User: A glutamate sits at the end of a helix on the ribosome maturation factor RimP from Ignavibacteriota, and a nanobody is modelled against the surface around it.

The target sequence, possibly a single domain, is: MEKEILKQEIDSIVSQEGFFLIEFILRGDKKQRIIEVYIDGKEAVTSSVCAELSRIIKDKIESEQLIDSNYRLDVSSPGIERPLKFLEQYHKHINRNFEVHYKAGDEKRKIEGKLIRIDGDKLIFEVKPKSAKVPDEYEINFKDINKAKVLISF

The starting nanobody is: QVQLVESGGGPVEAGGSLRLSCAASGRTDSIRFMAWFRQAPGKEREFLSVLSFRLGWTSIADSVKGRFTMSRDPAKITVYLQMNGLKPEDTAVYYCAAAAGAVFRGDAWILYNPDWGQGTQVTVSS

In silico complex, binder last:
Amino acid sequence: MEKEILKQEIDSIVSQEGFFLIEFILRGDKKQRIIEVYIDGKEAVTSSVCAELSRIIKDKIESEQLIDSNYRLDVSSPGIERPLKFLEQYHKHINRNFEVHYKAGDEKRKIEGKLIRIDGDKLIFEVKPKSAKVPDEYEINFKDINKAKVLISF
Amino acid sequence: QVQLVESGGGPVEAGGSLRLSCAASGRTDSIRFMAWFRQAPGKEREFLSVLSFRLGWTSIADSVKGRFTMSRDPAKITVYLQMNGLKPEDTAVYYCAAAAGAVFRGDAWILYNPDWGQGTQVTVSS
């Protein structure tokens, strides 16, 4: 009850500011609760964005007394290794390499490829087979993706 | 209500620069976002940029990224669109919008119940 109300208020705040709530965790004990809020969006989640969202969320928690104990609030982006949940998250990763698990009919498939384009709800990945001179393009509907994550490159 | 006044439009030669301004007045305390759009003759209105007043972030359309920059006045509810490297295809009426909410959905920013300015004409000659 208390956790669900808190999550709804935070989701509302984050959404109104043009971002997405990725994950909400409430943990800790009576001495101190820990609220972890992971957000993402079309634009980068900077430290400034996190700081301002923290202030807005704290103001809401305190004005409506959504938590009756001491607490710490952490607002951050998910790590780059976390799979993407929303189509809108992909835009800032165009030209990045991905590991994508998706459905092709009844089969589960996996590719590693570079996201080169987004056409509506379709993601176009460039995959270069070892023996090919020209990369193949894979068109994958977002609905068919089970899991996709950006591959870290140095 | 919110009243929006655009200024800074006019003729400019290709390769030139212009800076558009949009000043908001009236009931401005509910404004969380301001944005720039444009509409060329015979075309649909095109999103260019949006700025969050509370969080300070901006988002620029890919078609003008690198050439256009959106900013705000720190002291008043005024936003700017700096347009560099102007091309004849940038010729359009440029509109300012203000809203209490914005969402990125699909591949576009959508403003909730926006107030619009009257627009300012930008004409880029070759």

How do they meet?

Reply: Nothing here is measured: all structures and outcomes come from computer prediction. Numbering is sequential along each chain, with no antibody scheme.

That glutamate is the target's Glu17, which forms salt bridges with the binder's Arg32 and Arg54. The binder's CDR2 loop covers the target's Phe19 and a neighbouring helix, while CDR3 reaches its Gly18, Lys42, Glu88 and His91. Each edit alters the parent sequence, meaning the best binder so far.

User: What does phenylalanine 104 to aspartate do in CDR3?

Reply: The design is far inferior by the score. Phe104 lies against the target's Lys42, Glu88 and His91, whereas the variant has no reliable placement. Losing the ring and bringing a negative charge near Glu88 may both hurt in this setting.

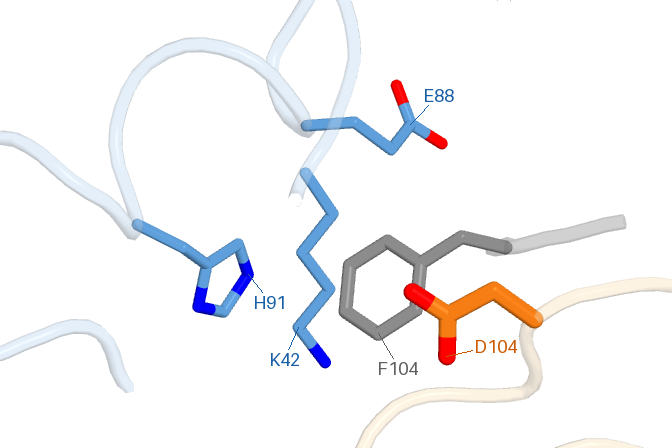
Phenylalanine 104 to aspartate beside target Lys42, Glu88 and His91, with the old side chain gray, the new one orange and target residues blue. Dashes in these pictures mark polar contacts in a single prediction; the text goes by what most predictions agree on, which may be fewer bonds.

User: And threonine 58 to glutamate with phenylalanine 104 to arginine?

Reply: This comes out far behind in the prediction. Thr58 in CDR2 only grazes the target's Glu43, and the new pair yields no dependable complex. Glutamate might repel Glu43, and arginine the target's Lys42, but their effects cannot be separated.

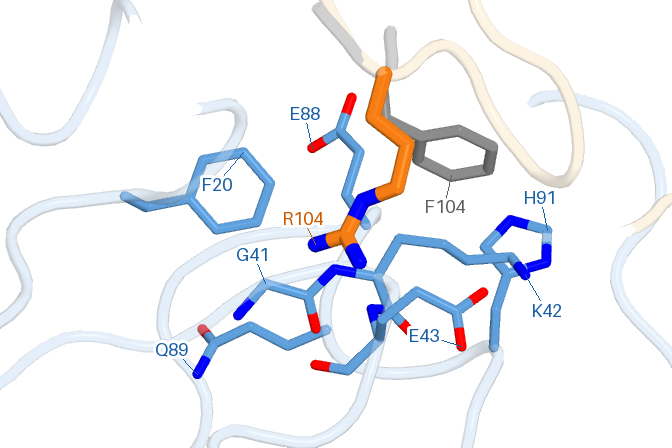
Phenylalanine 104 to arginine, overlaid on the parent pose near target Lys42, Glu88 and His91.

User: What about tyrosine 112 to glutamate?

Reply: The predicted effect is strongly negative, and the docking becomes uncertain. Tyr112 has no lasting contact with the target, so contacts do not explain this. Its ring may support the shape of CDR3.

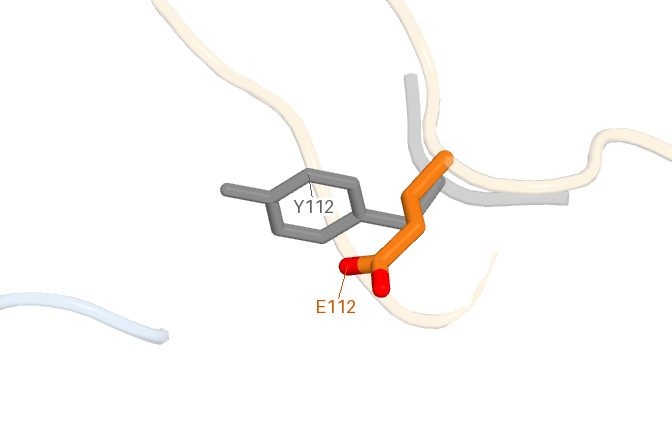
Tyrosine 112 to glutamate, overlaid on the parent pose, with no target residue close enough to draw.

User: How do phenylalanine 33 to proline and serine 59 to tyrosine fare together?

Reply: They come out behind, with no trustworthy pose. Phe33 in CDR1 rests on the target's Glu17, and Ser59 in CDR2 hydrogen-bonds to its Glu43. Proline could distort the backbone, or tyrosine could be too bulky for the serine's place.

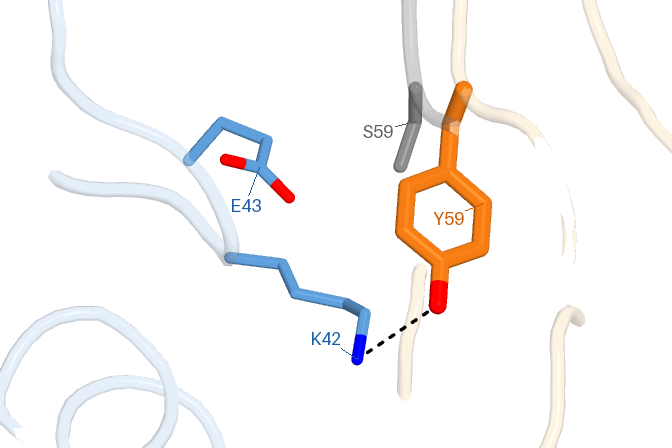
Serine 59 to tyrosine beside target Lys42 and Glu43.

User: Suppose we combine arginine 54 to aspartate with phenylalanine 104 to isoleucine.

Reply: By the score, that is much inferior. Arg54 in CDR2 pairs with the target's Glu17 and leans on its Ile56, while the variant finds no convincing position. Aspartate would face an acidic surface, a plausible penalty, though losing the Phe104 ring may also matter.

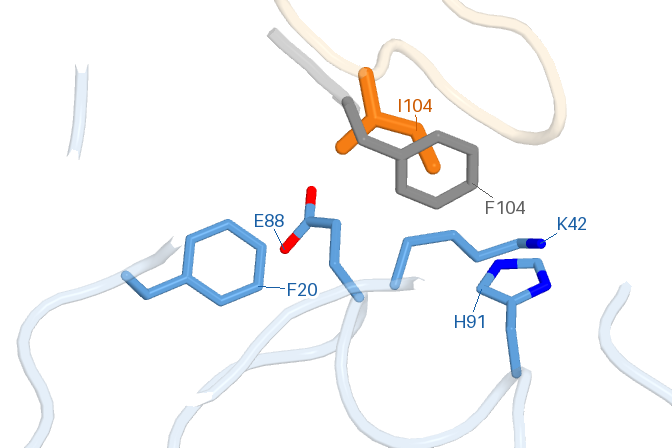
Phenylalanine 104 to isoleucine, overlaid on the parent pose among target Phe20, Lys42, Glu88 and His91.

User: What happens with serine 52 to asparagine?

Reply: The predicted effect is positive. Ser52 in CDR2 scarcely reaches the target's Glu17, but asparagine hydrogen-bonds to both its backbone and its side chain. The longer, neutral amide seems to bridge a gap that serine leaves open. Asn52 joins the parent sequence.

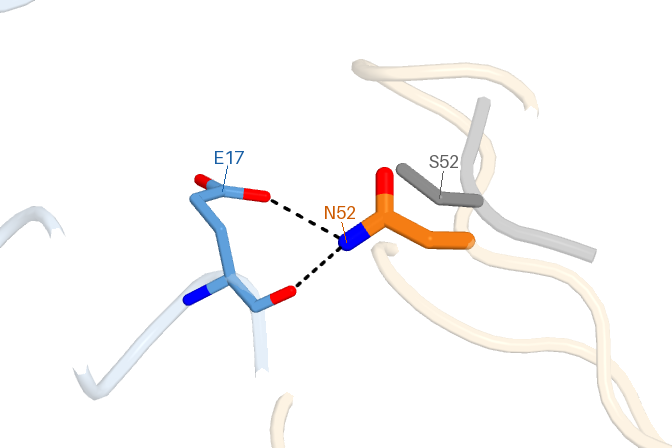
Serine 52 to asparagine beside target Glu17.

User: And arginine 32 to glutamate, in CDR1?

Reply: It comes out about level in the prediction. The salt bridge to the target's Glu17 disappears and the nanobody takes a different pose, where Glu32 touches the target's Gly79 and Ile80 and hydrogen-bonds to the Ile80 backbone. The tie therefore does not show that the original site tolerates an acid here. Arg32 stays.

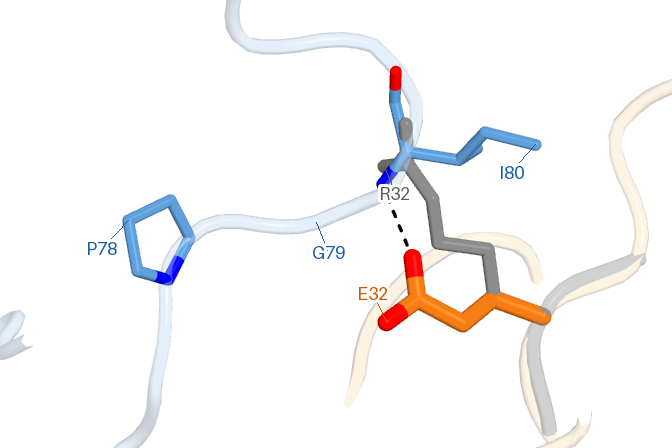
Arginine 32 to glutamate near target Pro78, Gly79 and Ile80, with the old binder overlaid on the new pose.

User: What of asparagine 52 to glycine with leucine 55 to glutamine?

Reply: The design falls far behind, and its placement is unresolved. Glycine cannot make Asn52's side-chain bonds to the target's Glu17. Leu55 in CDR2 nestles among the target's Glu17, Phe19, Glu52 and Leu53, a partly hydrophobic patch that probably suits glutamine poorly. Either loss could be responsible.

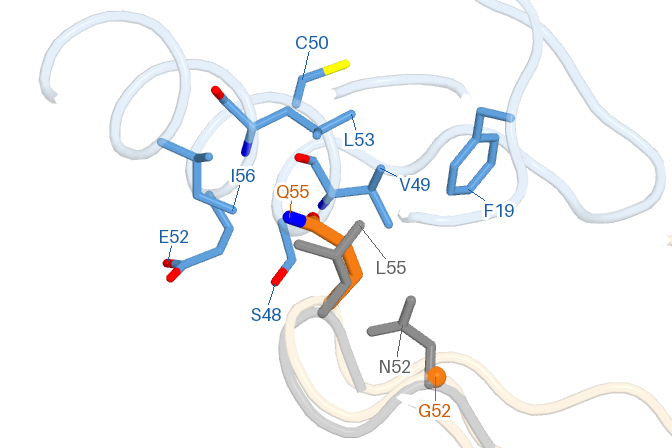
Leucine 55 to glutamine and asparagine 52 to glycine, overlaid on the parent pose near target Phe19, Glu52 and Leu53.

User: How about phenylalanine 33 to histidine with alanine 100 to serine?

Reply: This design is superior by the score. His33 keeps the ring contact with the target's Glu17 and adds a hydrogen bond to its Gln16 backbone. Position 100 in CDR3, previously without a steady partner, now bonds to Gln16 through its own backbone.

The binder's Ala102 and Gly106 also gain backbone bonds to the target's Gly18 and Glu88, respectively, while Arg54 loses the target's Glu17 and Trp57 its Glu43. Better hydrogen bonding around the helix end may outweigh those losses. Both edits are kept, with neither credited alone.

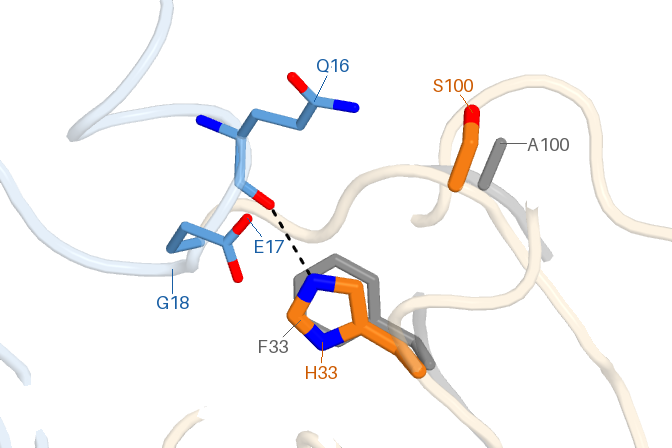
Phenylalanine 33 to histidine and alanine 100 to serine beside target Gln16, Glu17 and Gly18.

User: On this parent sequence, what does phenylalanine 104 to aspartate do?

Reply: Its predicted effect is again strongly negative. The ring's contacts with the target's Lys42, Glu88 and His91 give way to an uncertain pose. The edits kept so far evidently do not compensate.

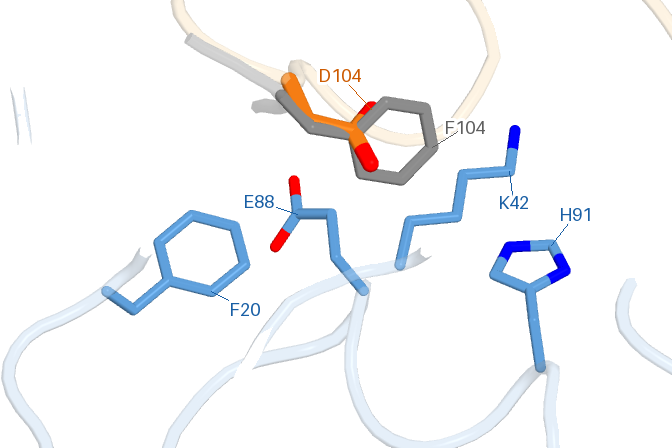
Phenylalanine 104 to aspartate near target Phe20, Lys42, Glu88 and His91.

User: And leucine 55 to isoleucine?

Reply: Isoleucine is inferior by the score. It still touches the target's Glu17, Glu52 and Leu53, but trades Phe19 for Val49. Gains elsewhere, including Arg54's restored salt bridge to the target's Glu17, do not make up the difference. Shape appears to matter along with hydrophobicity, since isoleucine branches closer to the backbone.

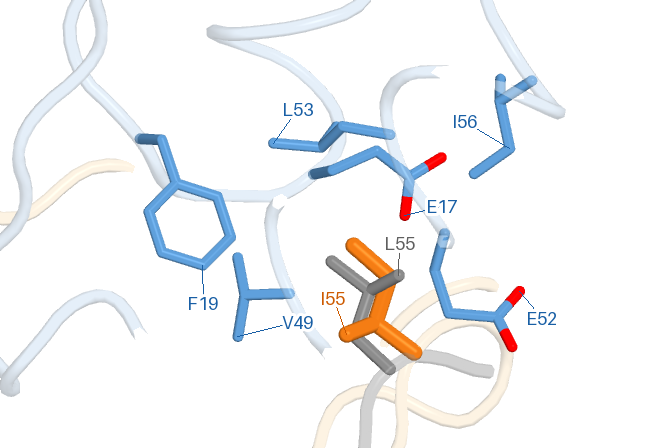
Leucine 55 to isoleucine among target Glu17, Phe19, Val49, Glu52 and Leu53.

User: What follows from arginine 54 to glutamate with glycine 106 to histidine?

Reply: The pair comes out far behind. Arg54's salt bridge, now with the target's Glu52, is lost along with its contact on Ile56. The pose shifts, leaving Glu54 against the target's Pro129. In CDR3, His106 has no stable partner, whereas glycine bonds to the target's Glu88. Charge repulsion or a strained loop could each explain this.

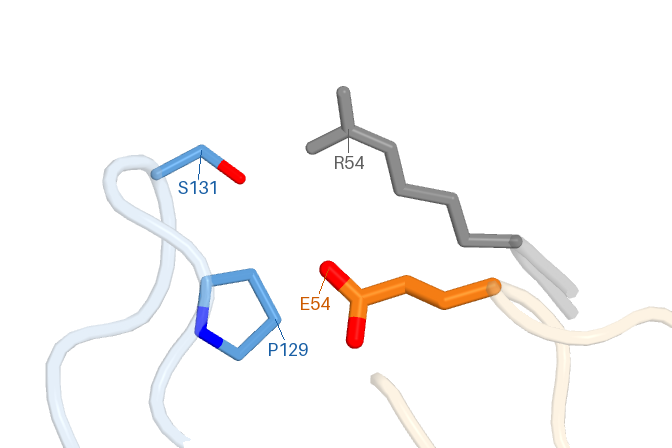
Arginine 54 to glutamate near target Pro129 and Ser131, with the old binder overlaid on the new pose.

User: What about histidine 33 to phenylalanine with serine 100 to asparagine?

Reply: The predicted effect is negative. Phe33 still rests on the target's Glu17, but neither position now bonds to its Gln16. The backbone bonds from the binder's Ala102 and Gly106 also vanish, although Trp57 regains the target's Glu43. This suggests that His33 and Ser100 support the bonding network, without showing which matters more.

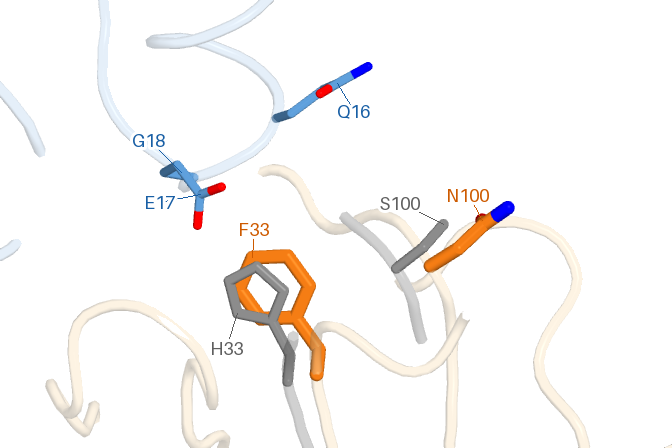
Histidine 33 to phenylalanine and serine 100 to asparagine beside target Gln16, Glu17 and Gly18.

User: How does tryptophan 109 to tyrosine compare?

Reply: The score is essentially unchanged. Trp109 in CDR3 lies against the target's Gly18 and Lys42, and tyrosine retains only Lys42. A smaller aromatic seems acceptable, but the parent sequence stays as it is.

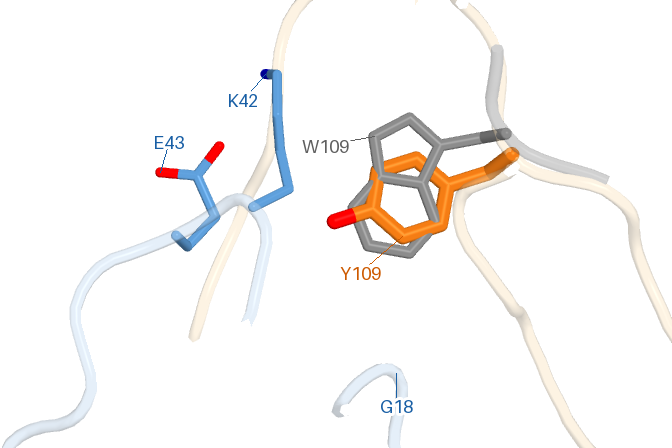
Tryptophan 109 to tyrosine near target Gly18, Lys42 and Glu43.

User: And phenylalanine 104 to aspartate with tryptophan 109 to phenylalanine?

Reply: Together they come out ahead in the prediction. Asp104 leaves the target's Glu88 and His91, touching its Phe20 and hydrogen-bonding to the Lys42 backbone. Phe109 keeps the target's Gly18 but releases Lys42, which gains a salt bridge with the binder's framework Asp62. The binder's Arg32 now packs against the target's Glu17, and Trp57 against its Glu43, while His33 loses Glu17 and Gly106 loses Glu88.

Asp104 alone is strongly unfavorable, so the smaller ring at 109 may give it room to settle differently. Phe109 alone is untested. Both enter the parent sequence.

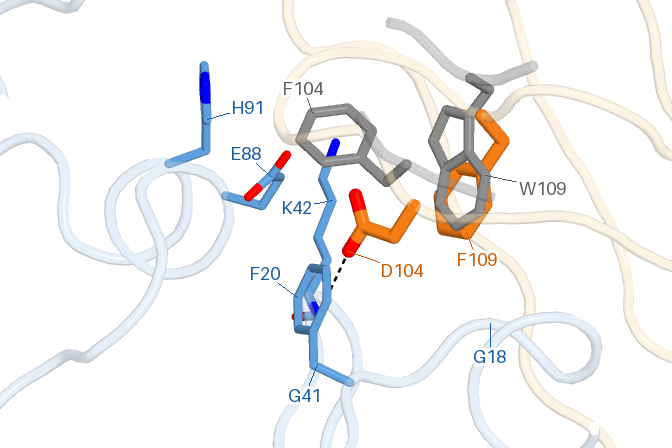
Phenylalanine 104 to aspartate and tryptophan 109 to phenylalanine near target Gly18, Phe20 and Lys42.

User: What does tryptophan 57 to phenylalanine do?

Reply: The design is far inferior by the score, with no reliable docking. Trp57 in CDR2 spans the target's Gly18, Phe19 and Glu43 and hydrogen-bonds to its Glu17 backbone. Phenylalanine is smaller and lacks the ring NH, so it probably sacrifices both coverage and that bond.

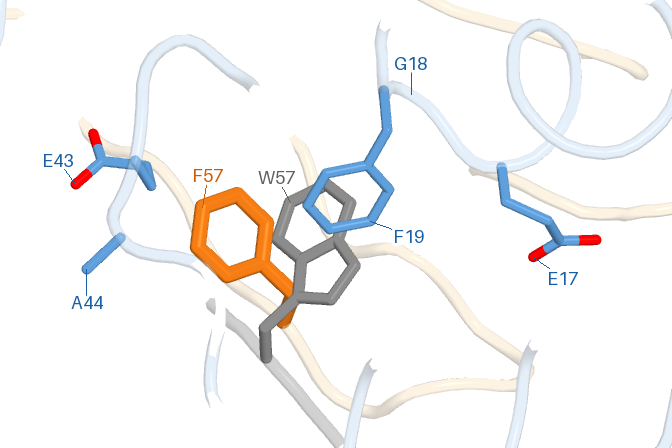
Tryptophan 57 to phenylalanine beside target Glu17, Gly18, Phe19 and Glu43.

User: And tryptophan 57 to phenylalanine with arginine 105 to leucine?

Reply: This also lands far behind, without a credible pose. Arg105 in CDR3 only brushes the target's Glu88. Losing Trp57 is costly enough alone, so little can be inferred about leucine.

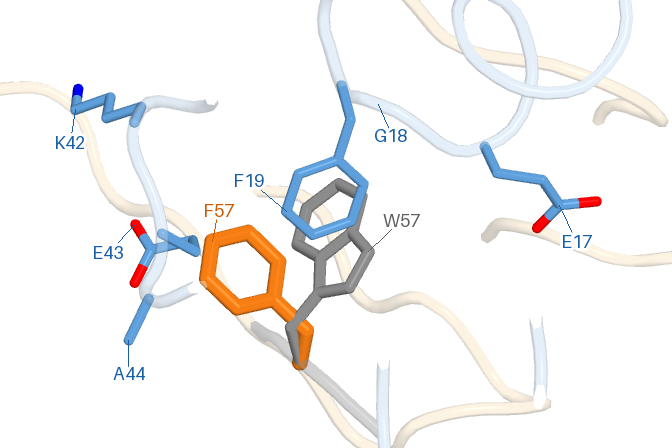
Tryptophan 57 to phenylalanine, overlaid on the parent pose near target Glu17, Gly18, Phe19 and Glu43.

User: Which design is best overall, and what does this target want?

Reply: The best carries His33, Asn52, Ser100, Asp104 and Phe109. It is far superior to the start by the score, though its predicted interface is only moderately confident.

Its sequence is: QVQLVESGGGPVEAGGSLRLSCAASGRTDSIRHMAWFRQAPGKEREFLSVLNFRLGWTSIADSVKGRFTMSRDPAKITVYLQMNGLKPEDTAVYYCAAASGAVDRGDAFILYNPDWGQGTQVTVSS

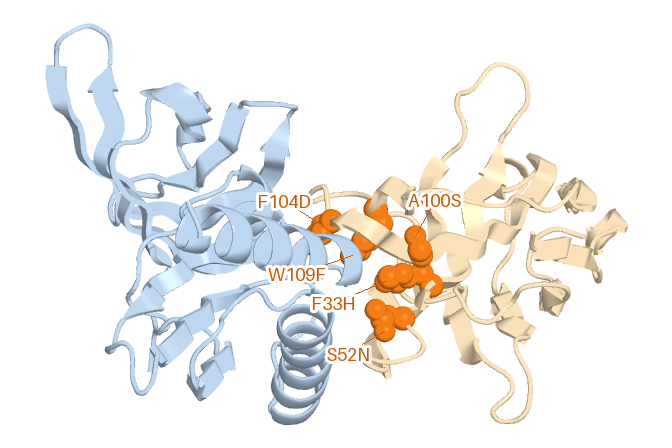
The final complex, with the target pale blue, the binder pale orange and side chains that differ from the start as orange spheres.

The predictions favor hydrogen-bond donors around the target's Gln16, Glu17 and Gly18. The binder's Asn52 and Trp57 bond to Glu17, and its Ala102 backbone bonds to Gln16 and Gly18. His33 and Ser100 help as a pair, perhaps indirectly, since neither keeps a steady contact in the final model.

They also favor leucine at 55 against the target's Phe19 and Leu53, with arginines at 32 and 54 facing its Glu17 and Glu52. Around the target's Lys42 and Glu43, the best design uses a small hydroxyl at 59, an acid at 62, and aspartate at 104 paired with phenylalanine at 109.

The edits to avoid are phenylalanine at 57, isoleucine at 55, glutamate at 112, and aspartate at 104 while Trp109 remains. Acids at 54 also look unfavorable, though they appear only alongside other edits.